# Reading a Lysine-Rich Helical Surface

## The surface the binder covers

The target is a putative small secreted protein from *Golovinomyces cichoracearum*, a powdery mildew fungus; the sequence shown may be one domain of it. The binder covers a group of target helices where greasy residues (Ile104, Ala142, Leu146) lie among many lysines, including Lys100, Lys138, Lys139 and Lys149.

Target sequence: MSVVSSPLAQDSKTGPDLNRRSVLRSQKYEDLQISDGVAGNAEQEAATRFKGIDLNNLASVSDEDVKLIKGIHDVAENAELKAFEPAIAKASGPELDALKIGKIKNKVLKTSATVLQLQIRIEKGEKIDPEDFKIQKKKKDANIALDKKASGKESKGVNFNGSN

Starting binder, 92 residues: NEPIPLFLALLQTLLGASLPPEEIEALASGEGMTDEEIADRVADVLLAMHPTSTADEEILEVFIAFADPEDIPVMELMLQRKKERREAYLRQ

Predicted structure:
Amino acid sequence: MSVVSSPLAQDSKTGPDLNRRSVLRSQKYEDLQISDGVAGNAEQEAATRFKGIDLNNLASVSDEDVKLIKGIHDVAENAELKAFEPAIAKASGPELDALKIGKIKNKVLKTSATVLQLQIRIEKGEKIDPEDFKIQKKKKDANIALDKKASGKESKGVNFNGSN
Amino acid sequence: NEPIPLFLALLQTLLGASLPPEEIEALASGEGMTDEEIADRVADVLLAMHPTSTADEEILEVFIAFADPEDIPVMELMLQRKKERREAYLRQ
Repeated sequence: MSVVSSPLAQDSKTGPDLNRRSVLRSQKYEDLQISDGVAGNAEQEAATRFKGIDLNNLASVSDEDVKLIKGIHDVAENAELKAFEPAIAKASGPELDALKIGKIKNKVLKTSATVLQLQIRIEKGEKIDPEDFKIQKKKKDANIALDKKASGKESKGVNFNGSN
Repeated sequence: NEPIPLFLALLQTLLGASLPPEEIEALASGEGMTDEEIADRVADVLLAMHPTSTADEEILEVFIAFADPEDIPVMELMLQRKKERREAYLRQ
């Protein structure tokens, strides 16, 4: 009978958080945006872009996923400045109305990403200024309220070349 | 299931952490108050909450873009009074 020497058994945590698999991936803005369609559900639509993040265990979210969530904010911000604003400036009538609503839905995506990444960092034990979190949550809630006010109206997205 | 009026939604968003709902509803109704009185009260509360932040001013600007015409004057006055208070606070 050969005796197999036990490898050094791993404690409950053998490596850093790198053992946790990323659940998000880099995506083009055209696949992330929520602006095409109908107003009223932007909060829920934005939440689908973070599908896979375990909301019941935010402390376990990988550093790569946090970076990808911040990237959603960044690409949405760039789409606002570089695509929505110029399109709105050129539009009129019903197209202008739909683009303005699309910009609000994009702001819901942007601010949802910011609030989520702050929530994750808080759960990981980072000292986040509670005032900063309250402010970002306030901006998110404001954009959601505007989307709900426009409920049922057409919303129009933009073409923007970027990724999170 | 009717959406609440935009002006009430704005005041709930801006003031909900600081004032009870019945005071917010009274401000939104405007009964017995001028636009100046409403704007000064709102600006005082917002300054006390976030004396150096521009976030409430940014929220106001976004709401004004969607406001019914009858609400725009009081919203613009709220924005002006809040900016004035923040600027004065930063100067002291």

In the starting design, binder helix 4 supplies most of the contacts. Ile59, Val62, Phe63 and Phe66 cover the target's greasy residues, while Asp56 and Glu58 form salt bridges with Lys138 and Lys139. Helix 1 adds Leu6 against Lys149, Thr13 against Ala142, and a hydrogen bond from the backbone of Leu14 to Lys138. His50, in a loop, hydrogen-bonds to Glu131.

Everything reported here, structures and binding effects alike, was calculated and not measured. Each variant is compared with the template, the best design so far, and replaces it only if predicted to bind better.

## Helix 4 and helix 1 across the target

The first variant carries two helix 4 mutations, Ala55Val and Ile59Met. In the template, Ala55 makes only slight contact with target Ile135 and Lys139, whereas Ile59 rests on Lys138 and Ala142. Together the mutations appear strongly detrimental to predicted binding, and the template stays. The model finds no reliable placement for this variant, so no new contacts can be read. Both replacements are nonpolar, so polarity does not explain the loss; a poorer fit is possible, and the two effects cannot be separated.

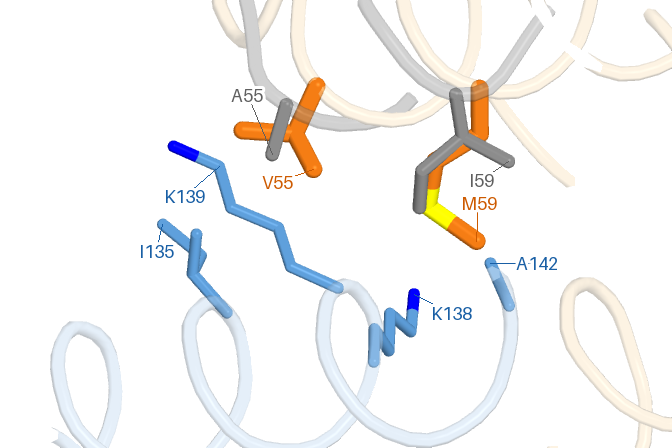
Close-up of Ala55Val and Ile59Met, with old side chains gray, new ones orange and target residues Ile135, Lys138, Lys139 and Ala142 blue. In every panel, a dashed line is a polar contact in that particular model; the text goes by what most predictions agree on, which may be fewer bonds.

Next comes a single mutation in helix 1, Leu6Asp. Leu6 lies against target Lys149. The change seems to hurt predicted binding badly, and the template is kept. The binder's position becomes uncertain in the model. An aspartate might have been expected to suit a lysine, so the contacts leave this result unexplained; charge near a lysine is evidently not enough by itself.

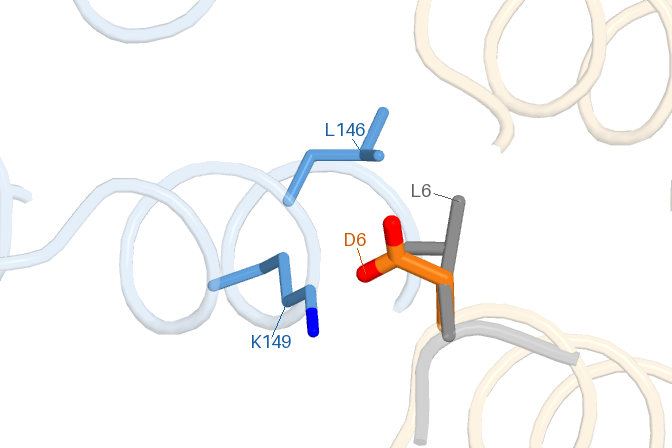
Leu6Asp laid onto the earlier design's pose, with target residues Leu146 and Lys149.

Another variant combines Leu14Ala in helix 1 with Leu46Asp in helix 3. Leu14 uses its backbone to hydrogen-bond with target Lys138, and Leu46 only grazes that same lysine. As a result of the pair, predicted affinity toward the target is largely lost, and the template is unchanged. No dependable pose emerges. Alanine still has a backbone that could make the hydrogen bond, so the loss may reflect the smaller side chain, the new charge at position 46, or both.

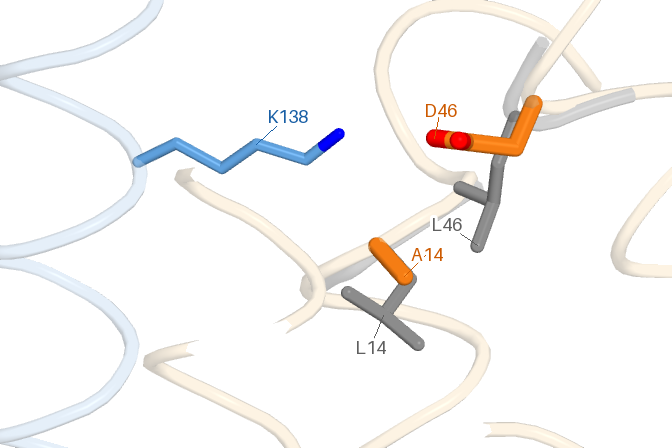
Leu14Ala and Leu46Asp laid onto the earlier design's pose, with target residue Lys138.

Attention returns to helix 4 with Phe63Tyr and Phe66Met. Phe63 covers target Ala142 and Leu146; Phe66 covers Lys100, Ile104 and Leu146. Taken together, these mutations may well leave a variant that binds the target far less tightly than the template, which is retained. Again the prediction gives no trustworthy arrangement. A plausible reason is that tyrosine brings a polar hydroxyl and methionine removes an aromatic ring in a largely greasy area, though the variant does not show which matters more.

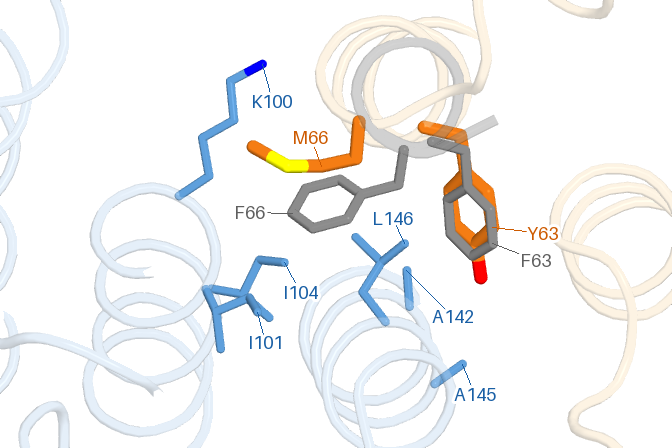
Close-up of Phe63Tyr and Phe66Met, with target residues Lys100, Ile101, Ile104, Ala142, Ala145 and Leu146.

The following variant pairs Leu6Trp with Ala55Lys. As before, Leu6 sits on target Lys149 and Ala55 lightly meets Ile135 and Lys139. The pair appears severely detrimental to binding in the prediction, so the template stands. The modelled complex is too uncertain to yield contacts. Lys55 would place positive charge near a target lysine, a likely handicap, but the bulk of Trp6 may also contribute.

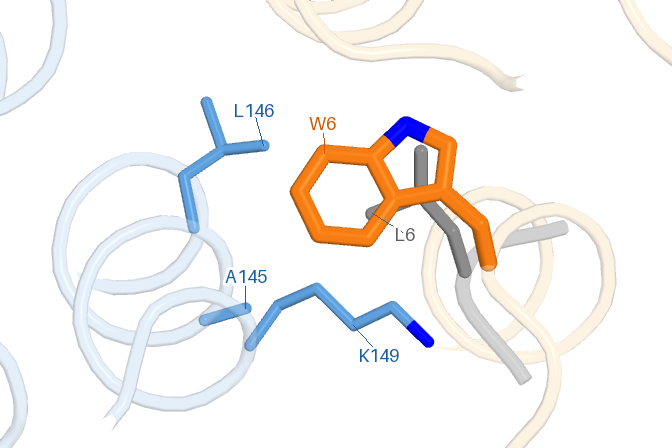
Leu6Trp laid onto the earlier design's pose, with target residues Ala145, Leu146 and Lys149.

## From Leu146 to Lys134

Thr13Ile, in helix 1, is now combined with Phe66Val, in helix 4. Thr13 rests on target Ala142, and Phe66 spans Lys100, Ile104 and Leu146. The combination seems to hurt predicted binding greatly, and the template remains. This time the contacts are readable: Ile13 still rests on Ala142, but Val66 has only faint contact with Ile104 and Leu146 and none with Lys100. The smaller side chain at position 66 probably accounts for much of the loss, although the mutations were not tested separately here.

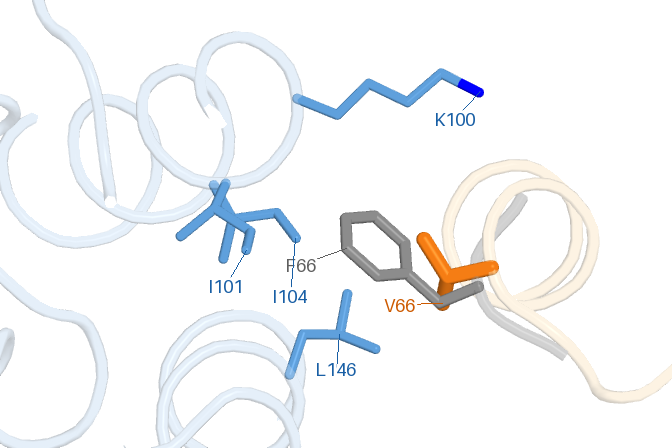
Close-up of Phe66Val, with target residues Lys100, Ile101, Ile104 and Leu146.

Asp56Asn is a single mutation in helix 4. Asp56 forms a salt bridge with target Lys138. As a result of the change, most of the predicted affinity toward the target is lost, and the template holds. The model no longer places the binder with confidence. Asparagine is close to aspartate in size but uncharged, so the missing negative charge is the likely cause.

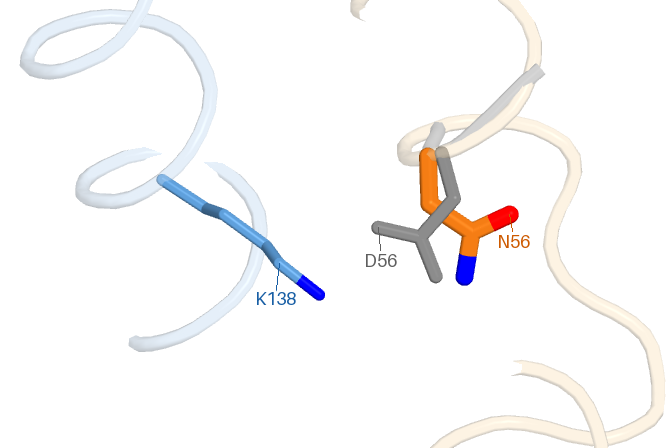
Asp56Asn laid onto the earlier design's pose, with target residue Lys138.

Thr13Ile appears again, now with Ala17Glu in the loop after helix 1. Thr13 rests on target Ala142, while Ala17 has no steady target contact. Taken together, the mutations may well give a variant that binds the target more tightly than the template, so it becomes the new template. Ile13 now covers Asp141 as well as Ala142, and Glu17 comes lightly near Lys134. Elsewhere, Leu6 gains contact with Leu146 and Ile59 with Lys139. More greasy surface at 13 and negative charge at 17 both suit their neighbors, but the gain cannot be divided between them.

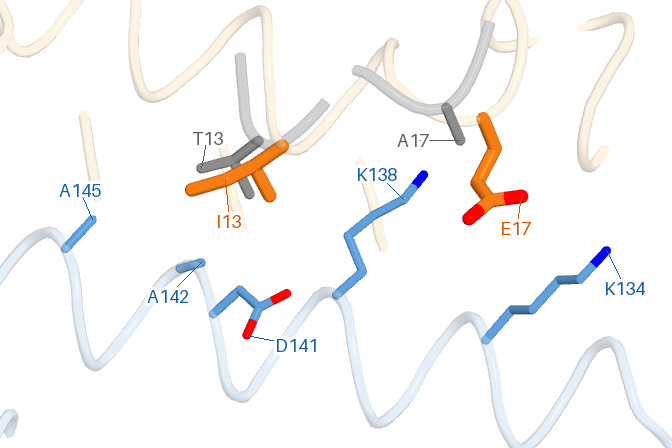
Close-up of Thr13Ile and Ala17Glu, with target residues Lys134, Lys138, Asp141, Ala142 and Ala145.

## The loops at either end of helix 1

Glu2Pro changes the loop before helix 1, where Glu2 has no steady contact with the target. The mutation appears inconsequential for predicted binding, and the template is kept. Pro2 makes no steady contact either, which fits the lack of effect.

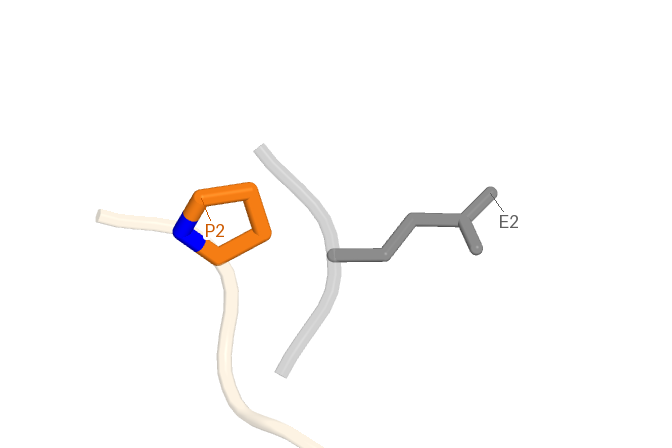
Close-up of Glu2Pro, with no target residue near enough to be drawn.

At the other end of the helix, Glu17Met replaces the glutamate that lies lightly near target Lys134. The mutation seems to hurt binding in the prediction, plainly though not drastically, and the template stays. Met17 actually covers Lys134 more fully than Glu17 did. The likely reason is lost negative charge beside a lysine, which the added contact does not repay.

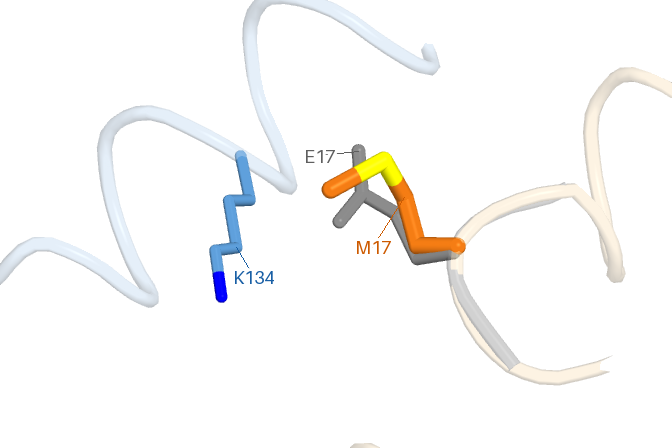
Close-up of Glu17Met, with target residue Lys134.

## Charge and bulk along helix 4

Asp56Trp and Glu58Arg alter both of the helix 4 acids that form salt bridges, Asp56 with target Lys138 and Glu58 with Lys139. As a result, predicted affinity toward the target is very largely lost, and the template does not change. The computed pose cannot be relied on. Removing one negative charge and reversing another beside two lysines probably explains the loss, without showing how much each mutation costs.

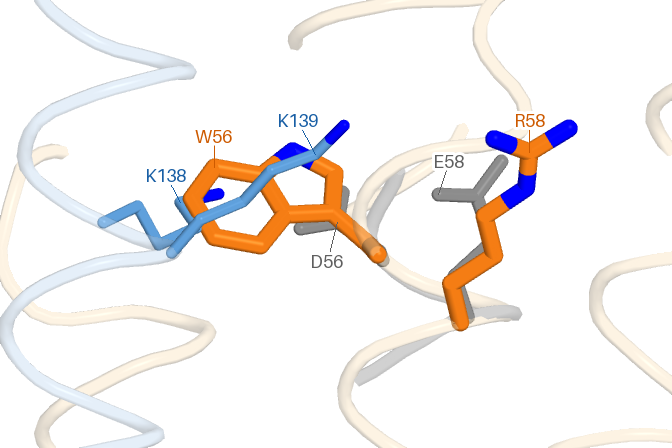
Asp56Trp and Glu58Arg laid onto the earlier design's pose, with target residues Lys138 and Lys139.

Ile59Trp and Phe66Leu change two nonpolar residues of the same helix. In the current template Ile59 lies against target Lys138, Lys139 and Ala142, and Phe66 against Ile104 and Leu146. Taken together, they may well produce a variant that binds the target far less tightly than the template, which remains in place. The model offers no settled pose. Both new residues are nonpolar, so size and shape are the likelier problem: tryptophan is much bulkier than isoleucine, and leucine lacks phenylalanine's ring.

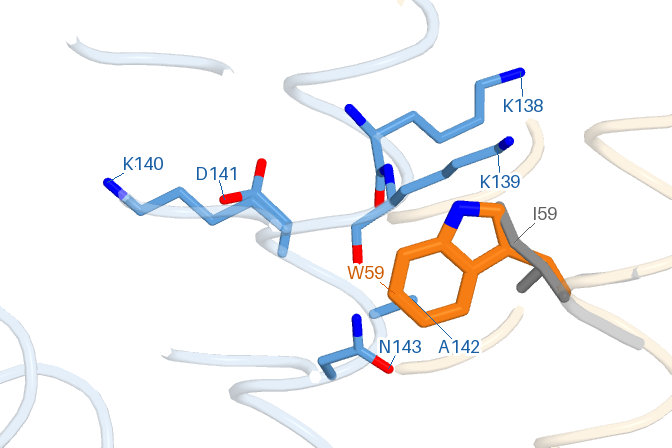
Ile59Trp laid onto the earlier design's pose, with target residues Lys138, Lys139, Lys140, Asp141, Ala142 and Asn143.

Ala65Glu in helix 4 is joined by Lys82Arg in helix 5. Neither Ala65 nor Lys82 has a steady target contact. The pair appears beneficial to binding in the prediction, and this variant becomes the template. Glu65 now lightly touches Lys100, while Arg82 remains without contact. Negative charge near Lys100 is the more likely source of the gain, though Lys82Arg was not tested apart.

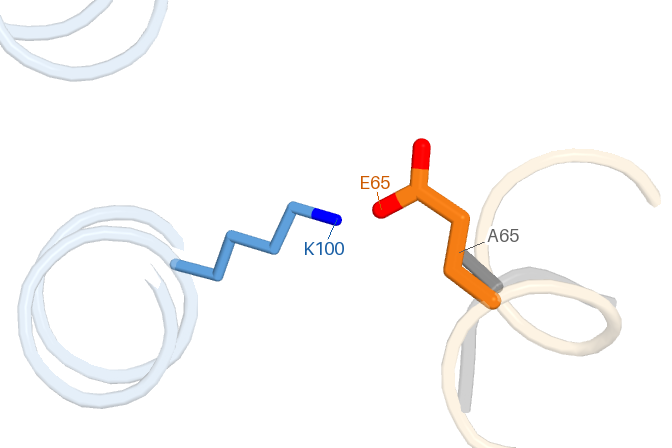
Close-up of Ala65Glu, with target residue Lys100.

## Around Lys138 and Ile135

Leu14Arg in helix 1 is combined with Ser53Glu in the loop before helix 4. The backbone of Leu14 hydrogen-bonds to target Lys138, and Ser53 slightly touches Ile135. The two mutations seem to hurt predicted binding severely, so the template is retained. Arg14 only brushes Lys138, and its backbone hydrogen bond is gone. Glu53 gains contact with Ile135, but His50 loses its contacts with Glu131 and Ile135, and Asp56 loses its salt bridge with Lys138. Arginine's positive charge beside a lysine is a reasonable suspect, with a share for Glu53 not excluded.

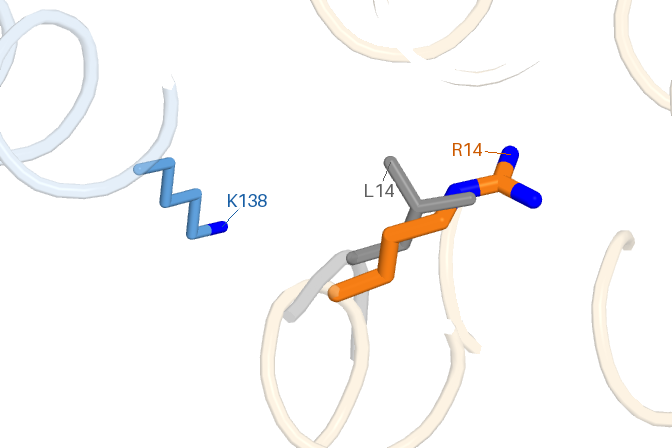
Close-up of Leu14Arg, with target residue Lys138.

## Toward Lys107 and Lys149

Val62Asp is a single helix 4 mutation. Val62 rests on target Leu146. As a result of the mutation, predicted affinity toward the target is gained, and the variant becomes the template. Asp62 forms a salt bridge with Lys107, and Glu65 now forms one with Lys100, while Leu6 gives up its contact with Leu146. The new opposite-charge pairing probably outweighs the lost greasy contact.

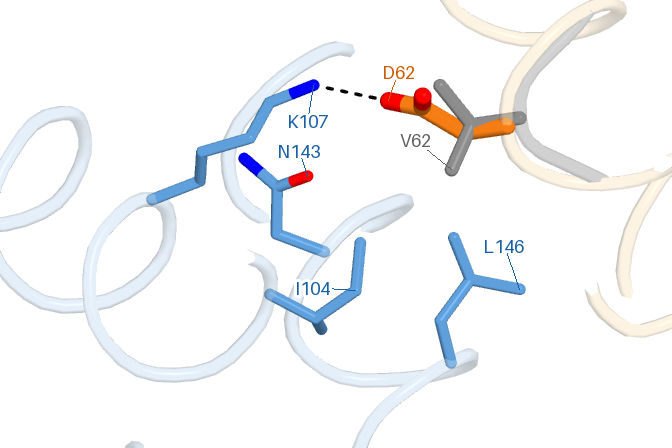
Close-up of Val62Asp, with target residues Ile104, Lys107, Asn143 and Leu146.

Asp68Glu, in the loop after helix 4, comes with Glu76Arg in helix 5. Asp68 forms a salt bridge with target Lys149; Glu76 has no steady contact. Taken together, the mutations may well leave a variant that binds the target about as tightly as the template, by prediction, and the template is kept. Glu68 preserves the salt bridge and Arg76 still touches nothing steadily, in keeping with the small effect.

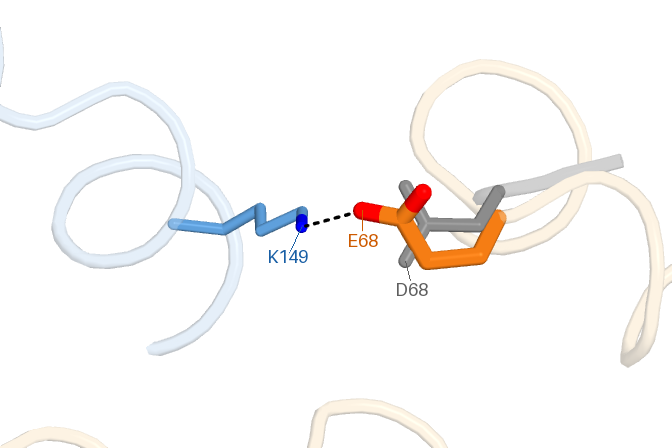
Close-up of Asp68Glu, with target residue Lys149.

The best design overall is therefore the Val62Asp variant, which also carries Thr13Ile, Ala17Glu, Ala65Glu and Lys82Arg. It is predicted to bind far better than the starting design, with a confidently modelled interface.

Final binder: NEPIPLFLALLQILLGESLPPEEIEALASGEGMTDEEIADRVADVLLAMHPTSTADEEILEDFIEFADPEDIPVMELMLQRRKERREAYLRQ

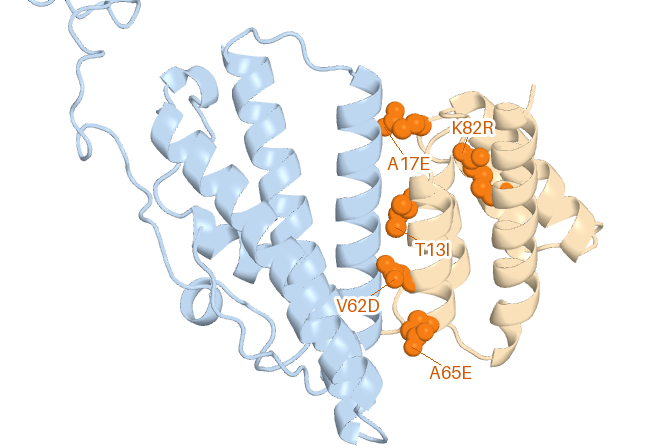
The whole final complex, with the target pale blue, the binder pale orange and the side chains that differ from the start shown as orange spheres.

## What this target wants from a binder

The predictions favor negative side chains facing the target's lysines. The clearest cases come from single mutations: Asp at 56 for Lys138, Asp at 62 for Lys107, and Glu over Met at 17 near Lys134. Glu at 58 and 65 fits the same pattern, though each was changed only alongside another residue. At 68, Asp and Glu seem to serve equally well. Adding positive charge here looks unwise.

Between the charges, the predictions favor a close nonpolar fit. Phe66 is best kept: Met, Val and Leu all accompany large predicted losses, always with a second mutation present. Phe63 and Ile59 also look worth keeping, on similarly shared evidence. Ile at 13 is favored in company with Glu17, and Leu14 is best left alone.

Acid is not a universal remedy, however. Asp helps at 62 but hurts at 6, where Leu is preferred, so each position needs its own test. Positions without target contact, such as 2, appear to offer freedom more than affinity.